# Side-chain replacements in an antibody Fv against a Trm112 family protein

The target was a Trm112 family protein from the TACK group.

Target sequence: MKYRDLDVLVCPDCKNFPLKVWVIEKERGAGKTFAGRCEKYCAFYGLSNNLAEIDISTCEECQTYEINVGLLLCEECKRWYPILEGIPILFKAVQRNIKVEREFLRKYGDKLPKEVKVEE

Starting Fv, numbered sequentially along its heavy (H:) and light (L:) chains: VH: QVQLVQSGAEVKKPGSSVKVSCKASGGSFSSDFIIWVRQAPGQGLEWMGRIIPIRGITNYAQKFQGRVTITADKSTTTAYMELSSLRSEDTAVYYCARNYSKDGKTLKTDWGQGTLVTVSS VL: DIQMTQSPSTLSASVGDRVTITCRASQSISNFLAWYQQKPGKAPKLLIYKASSLQSGVPSRFSGSGSGTEFTLTISSLQPDDFATYYCQQSYDRARTFGQGTKLEIK

Computed backbone of the complex, before any changes:
């Protein structure tokens, strides 16, 4: 998953934009294609405005990363979605896999924001 | 319109530190880029560094790395620039500024009034 | 950090003249270059961003051009208000840098 993917992702439950990302593990990907600045949300800096002031050298660096492990958080409905093996697990509340969520929190919980809980 | 109001002039001895404040009003402080620029008498502009207050991200020019610390207090919408180990060459007017684009198309710059820091024995 | 070199350091000209100021970057900065005007005792004023985009309220006699490593600021017909010092600044990198300045003086 790229930081840039958050420029188009909405909460699967409440449709809020943007989703916030908490990165636990990232690595440099094989892809080197520069796609320009983000249009609406810079997930690397956490900015929804003033995107034109972001240095292009940061966007070039940002687009070399792959997020392997992390979490997506909706600030409106407070739901969260794990990122595992580079894949965001974007299930609606009624389709959540509680076992996956519990294992994620067991393994990575100490590295996450305090508001992230398996409380359903 | 954002207004940037800086602290008053200071006289410092070599080897000491100075901390200049920059209070922002009339804007969204946390997502702004707050920039510090100085100008010695009769000399050109020097970009010192910046802060993005929302995440506390700072970047410094190589010349000032290790001597400059830029911080922000979101609750008071105030940025600070601290320069340590002062020398006579650090005598300058210190400006805070922000560049922003409200609509992604129109670029605007707001500047503080400047703060004269004089370093003399 | 990316070094920015302006030329000339000082330029003498008369009202009505066409003047050109150049700025060179130590590496490619694409079009991420701004031009500032500064008068004595005042904060700098942004004239041009992205090499050629004119800031709102800036007279059309100002223009910018260039990409990569070489850039120019042109004033097509110099006015009395234009006597000032001009700075280029790269915005490509995290650590921005200014050129050393060009002082434009009355001849």
């Amino acid at each position: 998953m790229k930081y840039r993917d958050l420029d188009v992702l909405v909460c699967p439950d409440c449709k809020n934009f943007p989703l916030k990302v908490w990165v636990i593990e990232k690595e440099r990907g094989a892809g080197k294609t520069f796609a320009g600045r983000c249009e609406k949300y810079c997930a690397f800096y956490g900015l929804s405005n003033n995107l034109a002031e972001i240095d292009i050298s940061t966007c070039e660096e940002c687009q070399t990363y792959e997020i392997n492990v992390g979490l997506l958080l909706c600030e409106e409905c407070k739901r969260w979605y794990p990122i595992l093996e580079g894949i965001p697990i974007l299930f609606k509340a009624v389709q959540r896999n509680i076992k996956v969520e519990r294992e994620f929190l067991r393994k990575y919980g100490d590295k996450l924001p305090k508001e992230v809980k398996v409380e359903e | 319109q954002v207004q940037l109001v800086q602290s008053g002039a200071e006289v410092k001895k070599p080897g000491s530190s100075v901390k200049v404040s920059c209070k922002a009003s009339g804007g969204s402080f946390s997502s702004d880029f707050i920039i510090w620029v100085r100008q010695a008498p009769g000399q050109g502009l020097e970009w010192m560094g910046r802060i993005i207050p929302i995440r506390g991200i700072t970047n410094y020019a190589q010349k000032f790395q290790g001597r400059v610390t830029i911080t922000a207090d979101k609750s008071t919408t105030t940025a600070y620039m601290e320069l340590s180990s002062l020398r006579s060459e650090d005598t300058a007017v210190y400006y805070c500024a922000r560049n922003y684009s409200k609509d992604g198309k129109t670029l605007k710059t707001d500047w503080g009034q400047g703060t004269l820091v004089t370093v003399s024995s | 950090d990316i070094q920015m070199t302006q030329s000339p350091s000082t330029l003498s000209a008369s009202v009505g003249d066409r003047v050109t100021i150049t700025c060179r970057a130590s590496q490619s900065i694409s079009n991420f270059l701004a031009w500032y005007q500064q008068k004595p005792g005042k904060a700098p004023k942004l004239l041009i961003y992205k090499a050629s985009s004119l800031q709102s309220g800036v007279p059309s006699r100002f223009s910018g051009s260039g990409s990569g490593t070489e850039f120019t600021l042109t004033i097509s017909s110099l006015q009395p208000d234009d006597f000032a010092t001009y700075y280029c600044q790269q915005s490509y990198d995290r650590a921005r840098t200014f050129g050393q300045g060009t002082k434009l003086e009355i001849k």

All structures and binding effects described here were computed, not measured.

## CDR-L3 and CDR-H1

The first variant carried L:R94K. In CDR-L3, L:Arg94 packed against target Asp55, hydrogen-bonded to Thr58 and formed a salt bridge with Glu61. The replacement was expected to improve binding, and the variant became the working design. Lysine kept only the salt bridge, while H:Arg55 gained contact with target Gly46. A positive charge near Glu61 apparently sufficed, although the contacts did not explain why lysine was preferred.

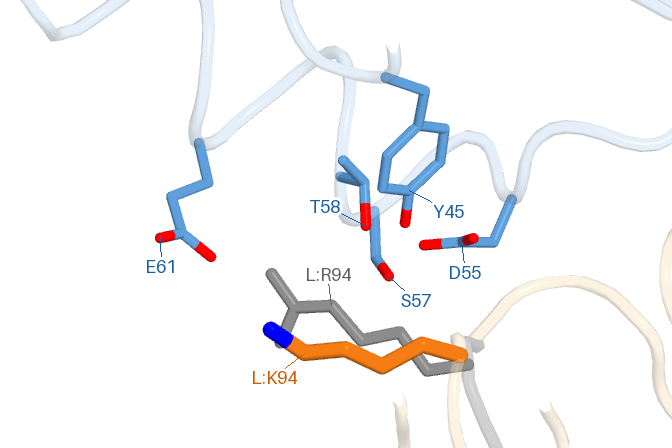
L:R94K beside target Asp55, Thr58 and Glu61, with the old side chain in gray, the new one in orange and target residues in blue. Dashes in these pictures mark polar contacts in a single prediction; the text goes by what most predictions agree on, which may be fewer bonds.

H:F33Y added a hydroxyl to a CDR-H1 ring that rested against target Leu47, Glu53 and Ile54. Predicted affinity was lower, and phenylalanine was retained. Tyrosine preserved that packing, reached Asn50 and hydrogen-bonded to the Ile54 backbone. A hydroxyl must shed water to enter a partly nonpolar site, and the new bond may not have repaid that cost.

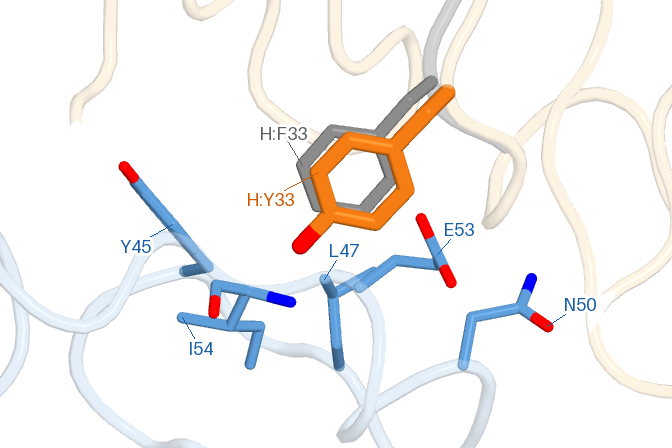
H:F33Y among target Leu47, Asn50, Glu53 and Ile54.

L:Y92S shortened a CDR-L3 residue that packed against target Ile56 and Ser57, made backbone hydrogen bonds with both and hydrogen-bonded to Glu60. The replacement was a predicted loss for binding and was dropped. The complex could not be modelled with confidence, so no new contacts could be assigned. Serine, with neither the surface nor the reach of tyrosine, may have left this loop poorly anchored.

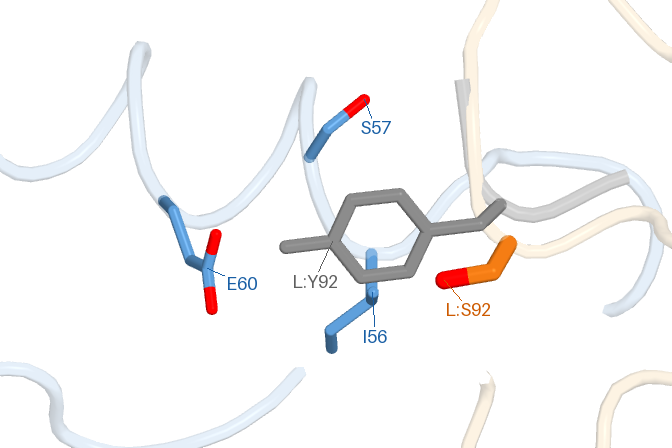
L:Y92S with target Ile56, Ser57 and Glu60.

## Near target Asp55 and Arg37

H:R50S removed a CDR-H2 arginine that hydrogen-bonded to target Tyr45 and formed a salt bridge with Asp55. After this change the Fv was predicted to bind about as before, and the working design stood. Serine made no persistent target contact, and L:Tyr92 lost part of its hold on Ser57. However, L:Lys94 engaged Ser57 and Thr58, and L:Arg96 formed a salt bridge with Glu53. These gains may have offset the losses.

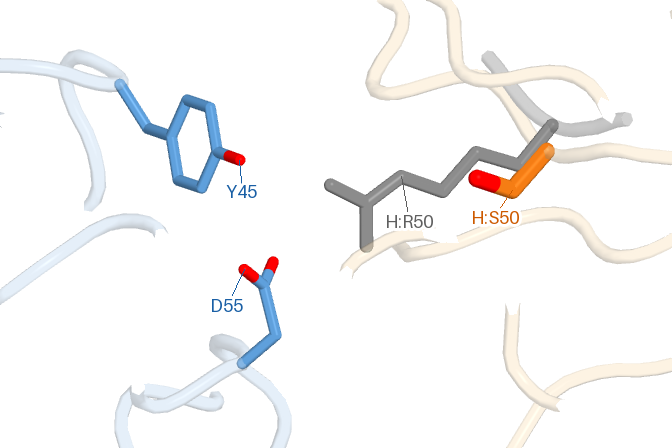
H:R50S near target Tyr45 and Asp55.

L:F32D placed an acid in CDR-L1, where phenylalanine had packed against target Ile56. The change was classed as neutral for computed affinity and was not adopted. Aspartate gave up the packing but formed a salt bridge with target Arg37, and L:Arg96 again paired with Glu53. Charge pairing seemed to compensate for the missing hydrophobic contact.

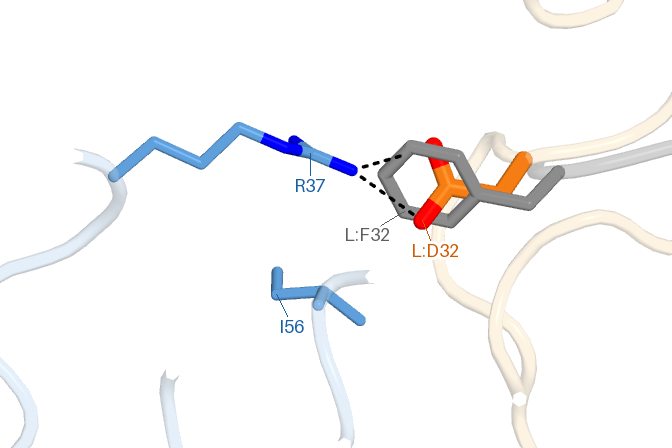
L:F32D with target Arg37 and Ile56.

## CDR-L3 and CDR-H2

L:Y92T put a small, branched side chain in place of the tyrosine that contacted target Ile56, Ser57 and Glu60. It was expected to weaken binding, so tyrosine stayed. Threonine preserved the backbone hydrogen bonds but lost the packing and the bond to Glu60. Among other shifts, neighboring L:Asp93 lost its bond to Ser57. Backbone pairing alone therefore appeared insufficient.

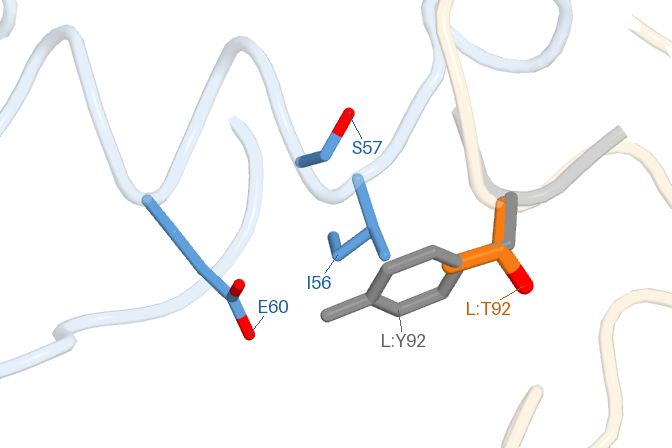
L:Y92T beside target Ile56, Ser57 and Glu60.

H:I52L exchanged one isomer for another in CDR-H2, where isoleucine lay against target Tyr45 and Leu47. The replacement appeared to lower modelled affinity and was set aside. Leucine touched the same residues, but H:Phe33 traded its contacts with Leu47 and Ile54 for one with Tyr45, and H:Ser31 lost a hydrogen bond to Asn49. Despite gains by H:Arg55 and L:Lys94, moving the branch point probably disturbed the fit of the adjacent loop.

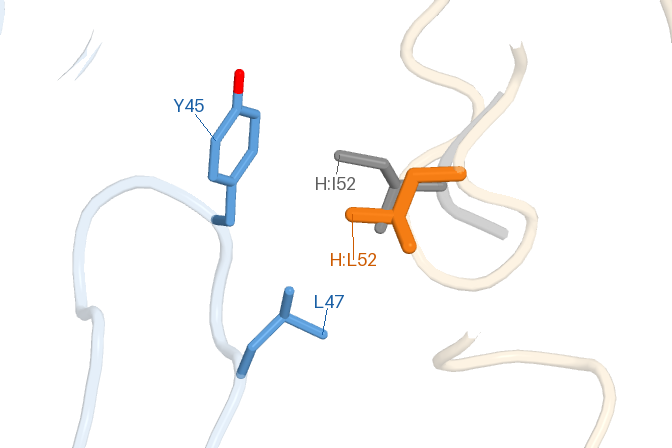
H:I52L against target Tyr45 and Leu47.

L:D93L removed a CDR-L3 aspartate that hydrogen-bonded to target Ser57 but also lay near the like-charged Asp55. This was a computed loss for binding, and aspartate was kept. Leucine only grazed those residues, while H:Arg55 lost contacts with Ala43 and Gly46. Any relief of repulsion was perhaps outweighed by the missing hydrogen bond and by placing a nonpolar group in polar surroundings.

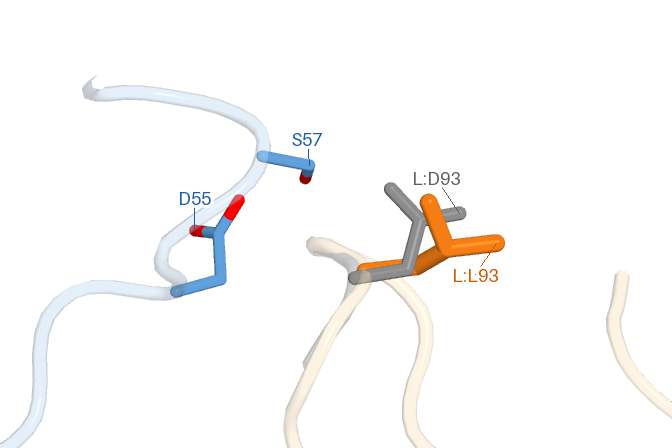
L:D93L near target Asp55 and Ser57.

L:Y92N substituted an amide for the ring that lay on target Ile56 and Ser57 and bonded to Glu60. With it, the Fv was predicted to bind more loosely, and the working design was unchanged. Asparagine made only marginal contact with Asp55, Ile56 and Ser57, and L:Asp93 again lost its hydrogen bond. Together with serine and threonine, it suggested that a small polar residue could not supply the packing and reach of tyrosine.

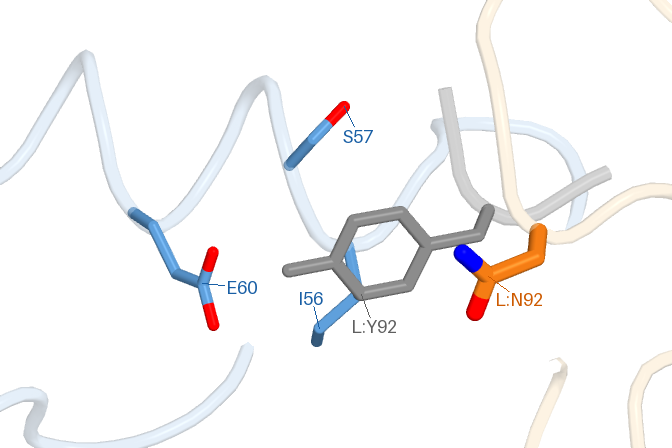
L:Y92N with target Ile56, Ser57 and Glu60.

## Around target Asn50

H:Y100L altered a CDR-H3 tyrosine that merely brushed target Asn50 and Glu53. The prediction classed it as affinity-enhancing, and it joined L:R94K in the working design. Leucine itself hardly touched Asn50. Elsewhere, H:Phe33 gained packing on Asn50, L:Lys94 gained packing on Asp55, and H:Arg55 exchanged its Gly46 contact for a hydrogen bond to the Tyr45 backbone. H:Ser31 lost its bond to Asn49. The benefit was probably indirect, perhaps because the smaller side chain let neighboring loops settle differently.

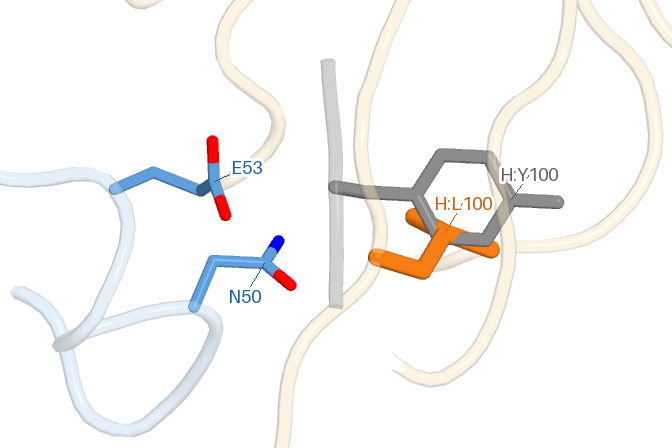
H:Y100L near target Asn50 and Glu53.

H:S31Q lengthened a CDR-H1 residue whose remaining contact was a backbone hydrogen bond to target Asn50. It was expected to strengthen binding and was carried into the working design. Glutamine kept that bond, packed against Leu47 and Asn49, and hydrogen-bonded to the backbone of Ser48 and Asn49. Its methylene groups and terminal amide seemed well matched to a loop offering both nonpolar surface and accessible peptide groups.

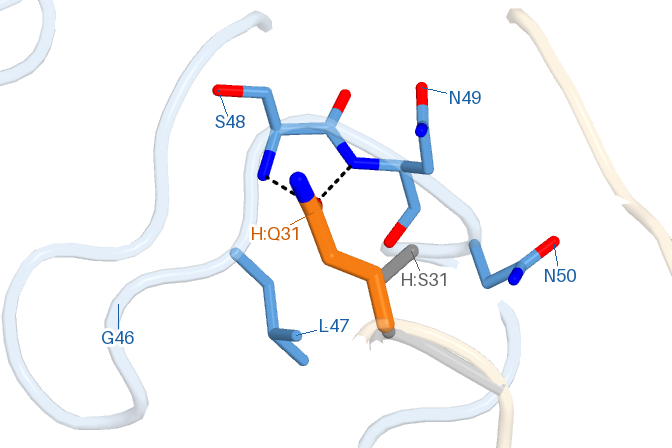
H:S31Q beside target Leu47, Ser48, Asn49 and Asn50.

H:Q31N then took a methylene from that glutamine, which contacted the target from Leu47 to Asn50. Affinity appeared lower in the prediction, so glutamine remained. Asparagine retained the Leu47 packing and the backbone bond to Asn50, but lost the contacts with Ser48 and Asn49. Since both side chains ended in an amide, length was the likely difference, consistent with the earlier preference for glutamine over serine.

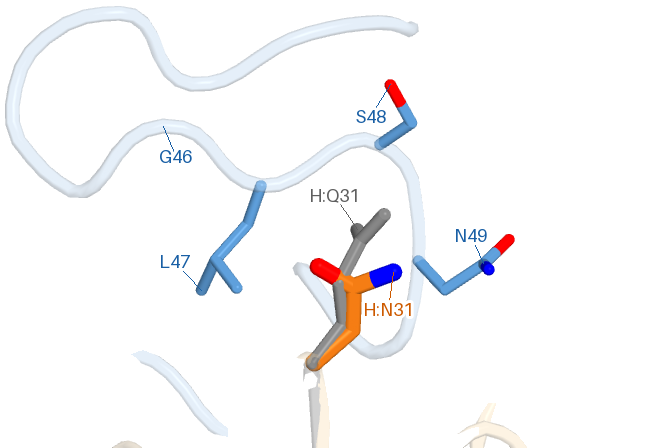
H:Q31N beside target Leu47, Ser48 and Asn49.

## Beside target Ile56, Tyr45 and Asn50

L:S91G removed a CDR-L3 side chain that had only slight contact with target Asp55 and Ile56. The replacement was binding-neutral in the model and was not kept. Glycine stayed equally peripheral, and H:Phe33 picked up contact with Tyr45. The serine side chain apparently contributed little.

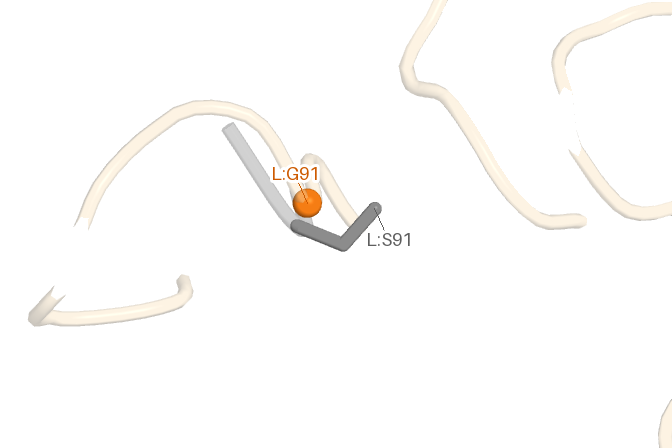
L:S91G, with no target residue close enough to be drawn.

H:I57W enlarged a CDR-H2 residue that packed against target Tyr45. Afterward the Fv was predicted to bind much as before, and isoleucine was retained. Tryptophan covered Phe44 as well as Tyr45. However, H:Gln31 lost its packing on Asn49, and H:Phe33 exchanged contact with Asn50 for contact with Tyr45. The larger ring seemed to redistribute packing without a net benefit.

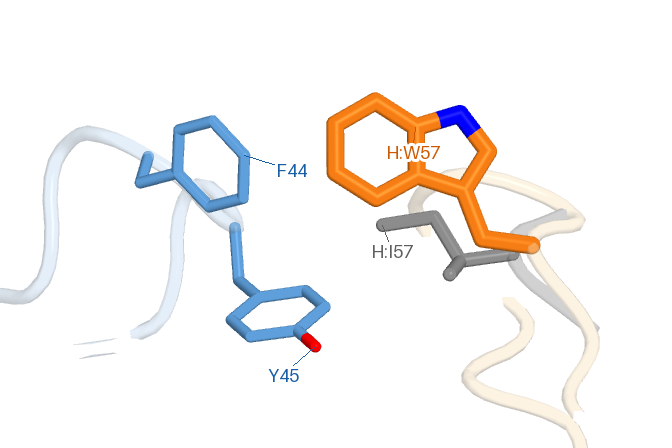
H:I57W against target Phe44 and Tyr45.

H:D32S replaced a CDR-H1 aspartate that hydrogen-bonded to target Asn50. Its computed effect on affinity was neutral, leaving the working design as it was. Serine scarcely reached Asn50, and H:Phe33 also lost contact with that residue, but H:Gln31 gained a hydrogen bond to the Gly46 backbone. One polar contact may have stood in for another.

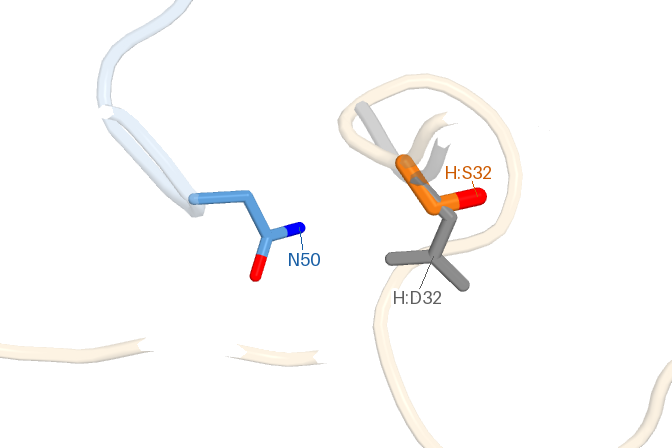
H:D32S near target Asn50.

## The assembled interface

The best design combined L:R94K, H:Y100L and H:S31Q. It was predicted to bind far better than the starting Fv, although confidence in its modelled interface was only moderate.

Final sequence: VH: QVQLVQSGAEVKKPGSSVKVSCKASGGSFSQDFIIWVRQAPGQGLEWMGRIIPIRGITNYAQKFQGRVTITADKSTTTAYMELSSLRSEDTAVYYCARNLSKDGKTLKTDWGQGTLVTVSS VL: DIQMTQSPSTLSASVGDRVTITCRASQSISNFLAWYQQKPGKAPKLLIYKASSLQSGVPSRFSGSGSGTEFTLTISSLQPDDFATYYCQQSYDKARTFGQGTKLEIK

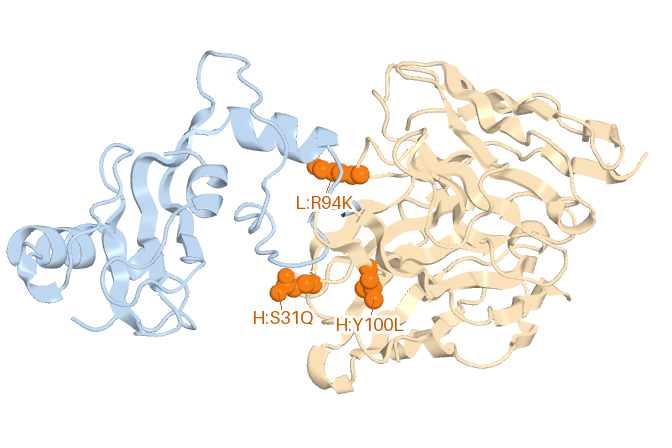
The whole final complex, with the target in pale blue, the Fv in pale orange and side chains that differ from the start as orange spheres.

On the heavy chain, the predictions favored nonpolar side chains of particular shape against target Tyr45, Leu47 and Ile54: phenylalanine at H:33 and isoleucine at H:52. The loop from Leu47 to Asn50 was best served by glutamine at H:31, an amide long enough to reach its backbone. At H:100, which made little direct contact, leucine was preferred to tyrosine.

On the light chain, they favored tyrosine at L:92 to cover target Ile56 and Ser57 and reach Glu60, aspartate at L:93 to bond with Ser57, and lysine at L:94 opposite Glu61. Positions H:32, H:50, H:57, L:32 and L:91 each tolerated the one replacement tried, without predicted gain.

The changes to avoid, by these predictions, were small polar residues at L:92, leucine at L:93 or H:52, a ring hydroxyl at H:33 and a shorter side chain at H:31.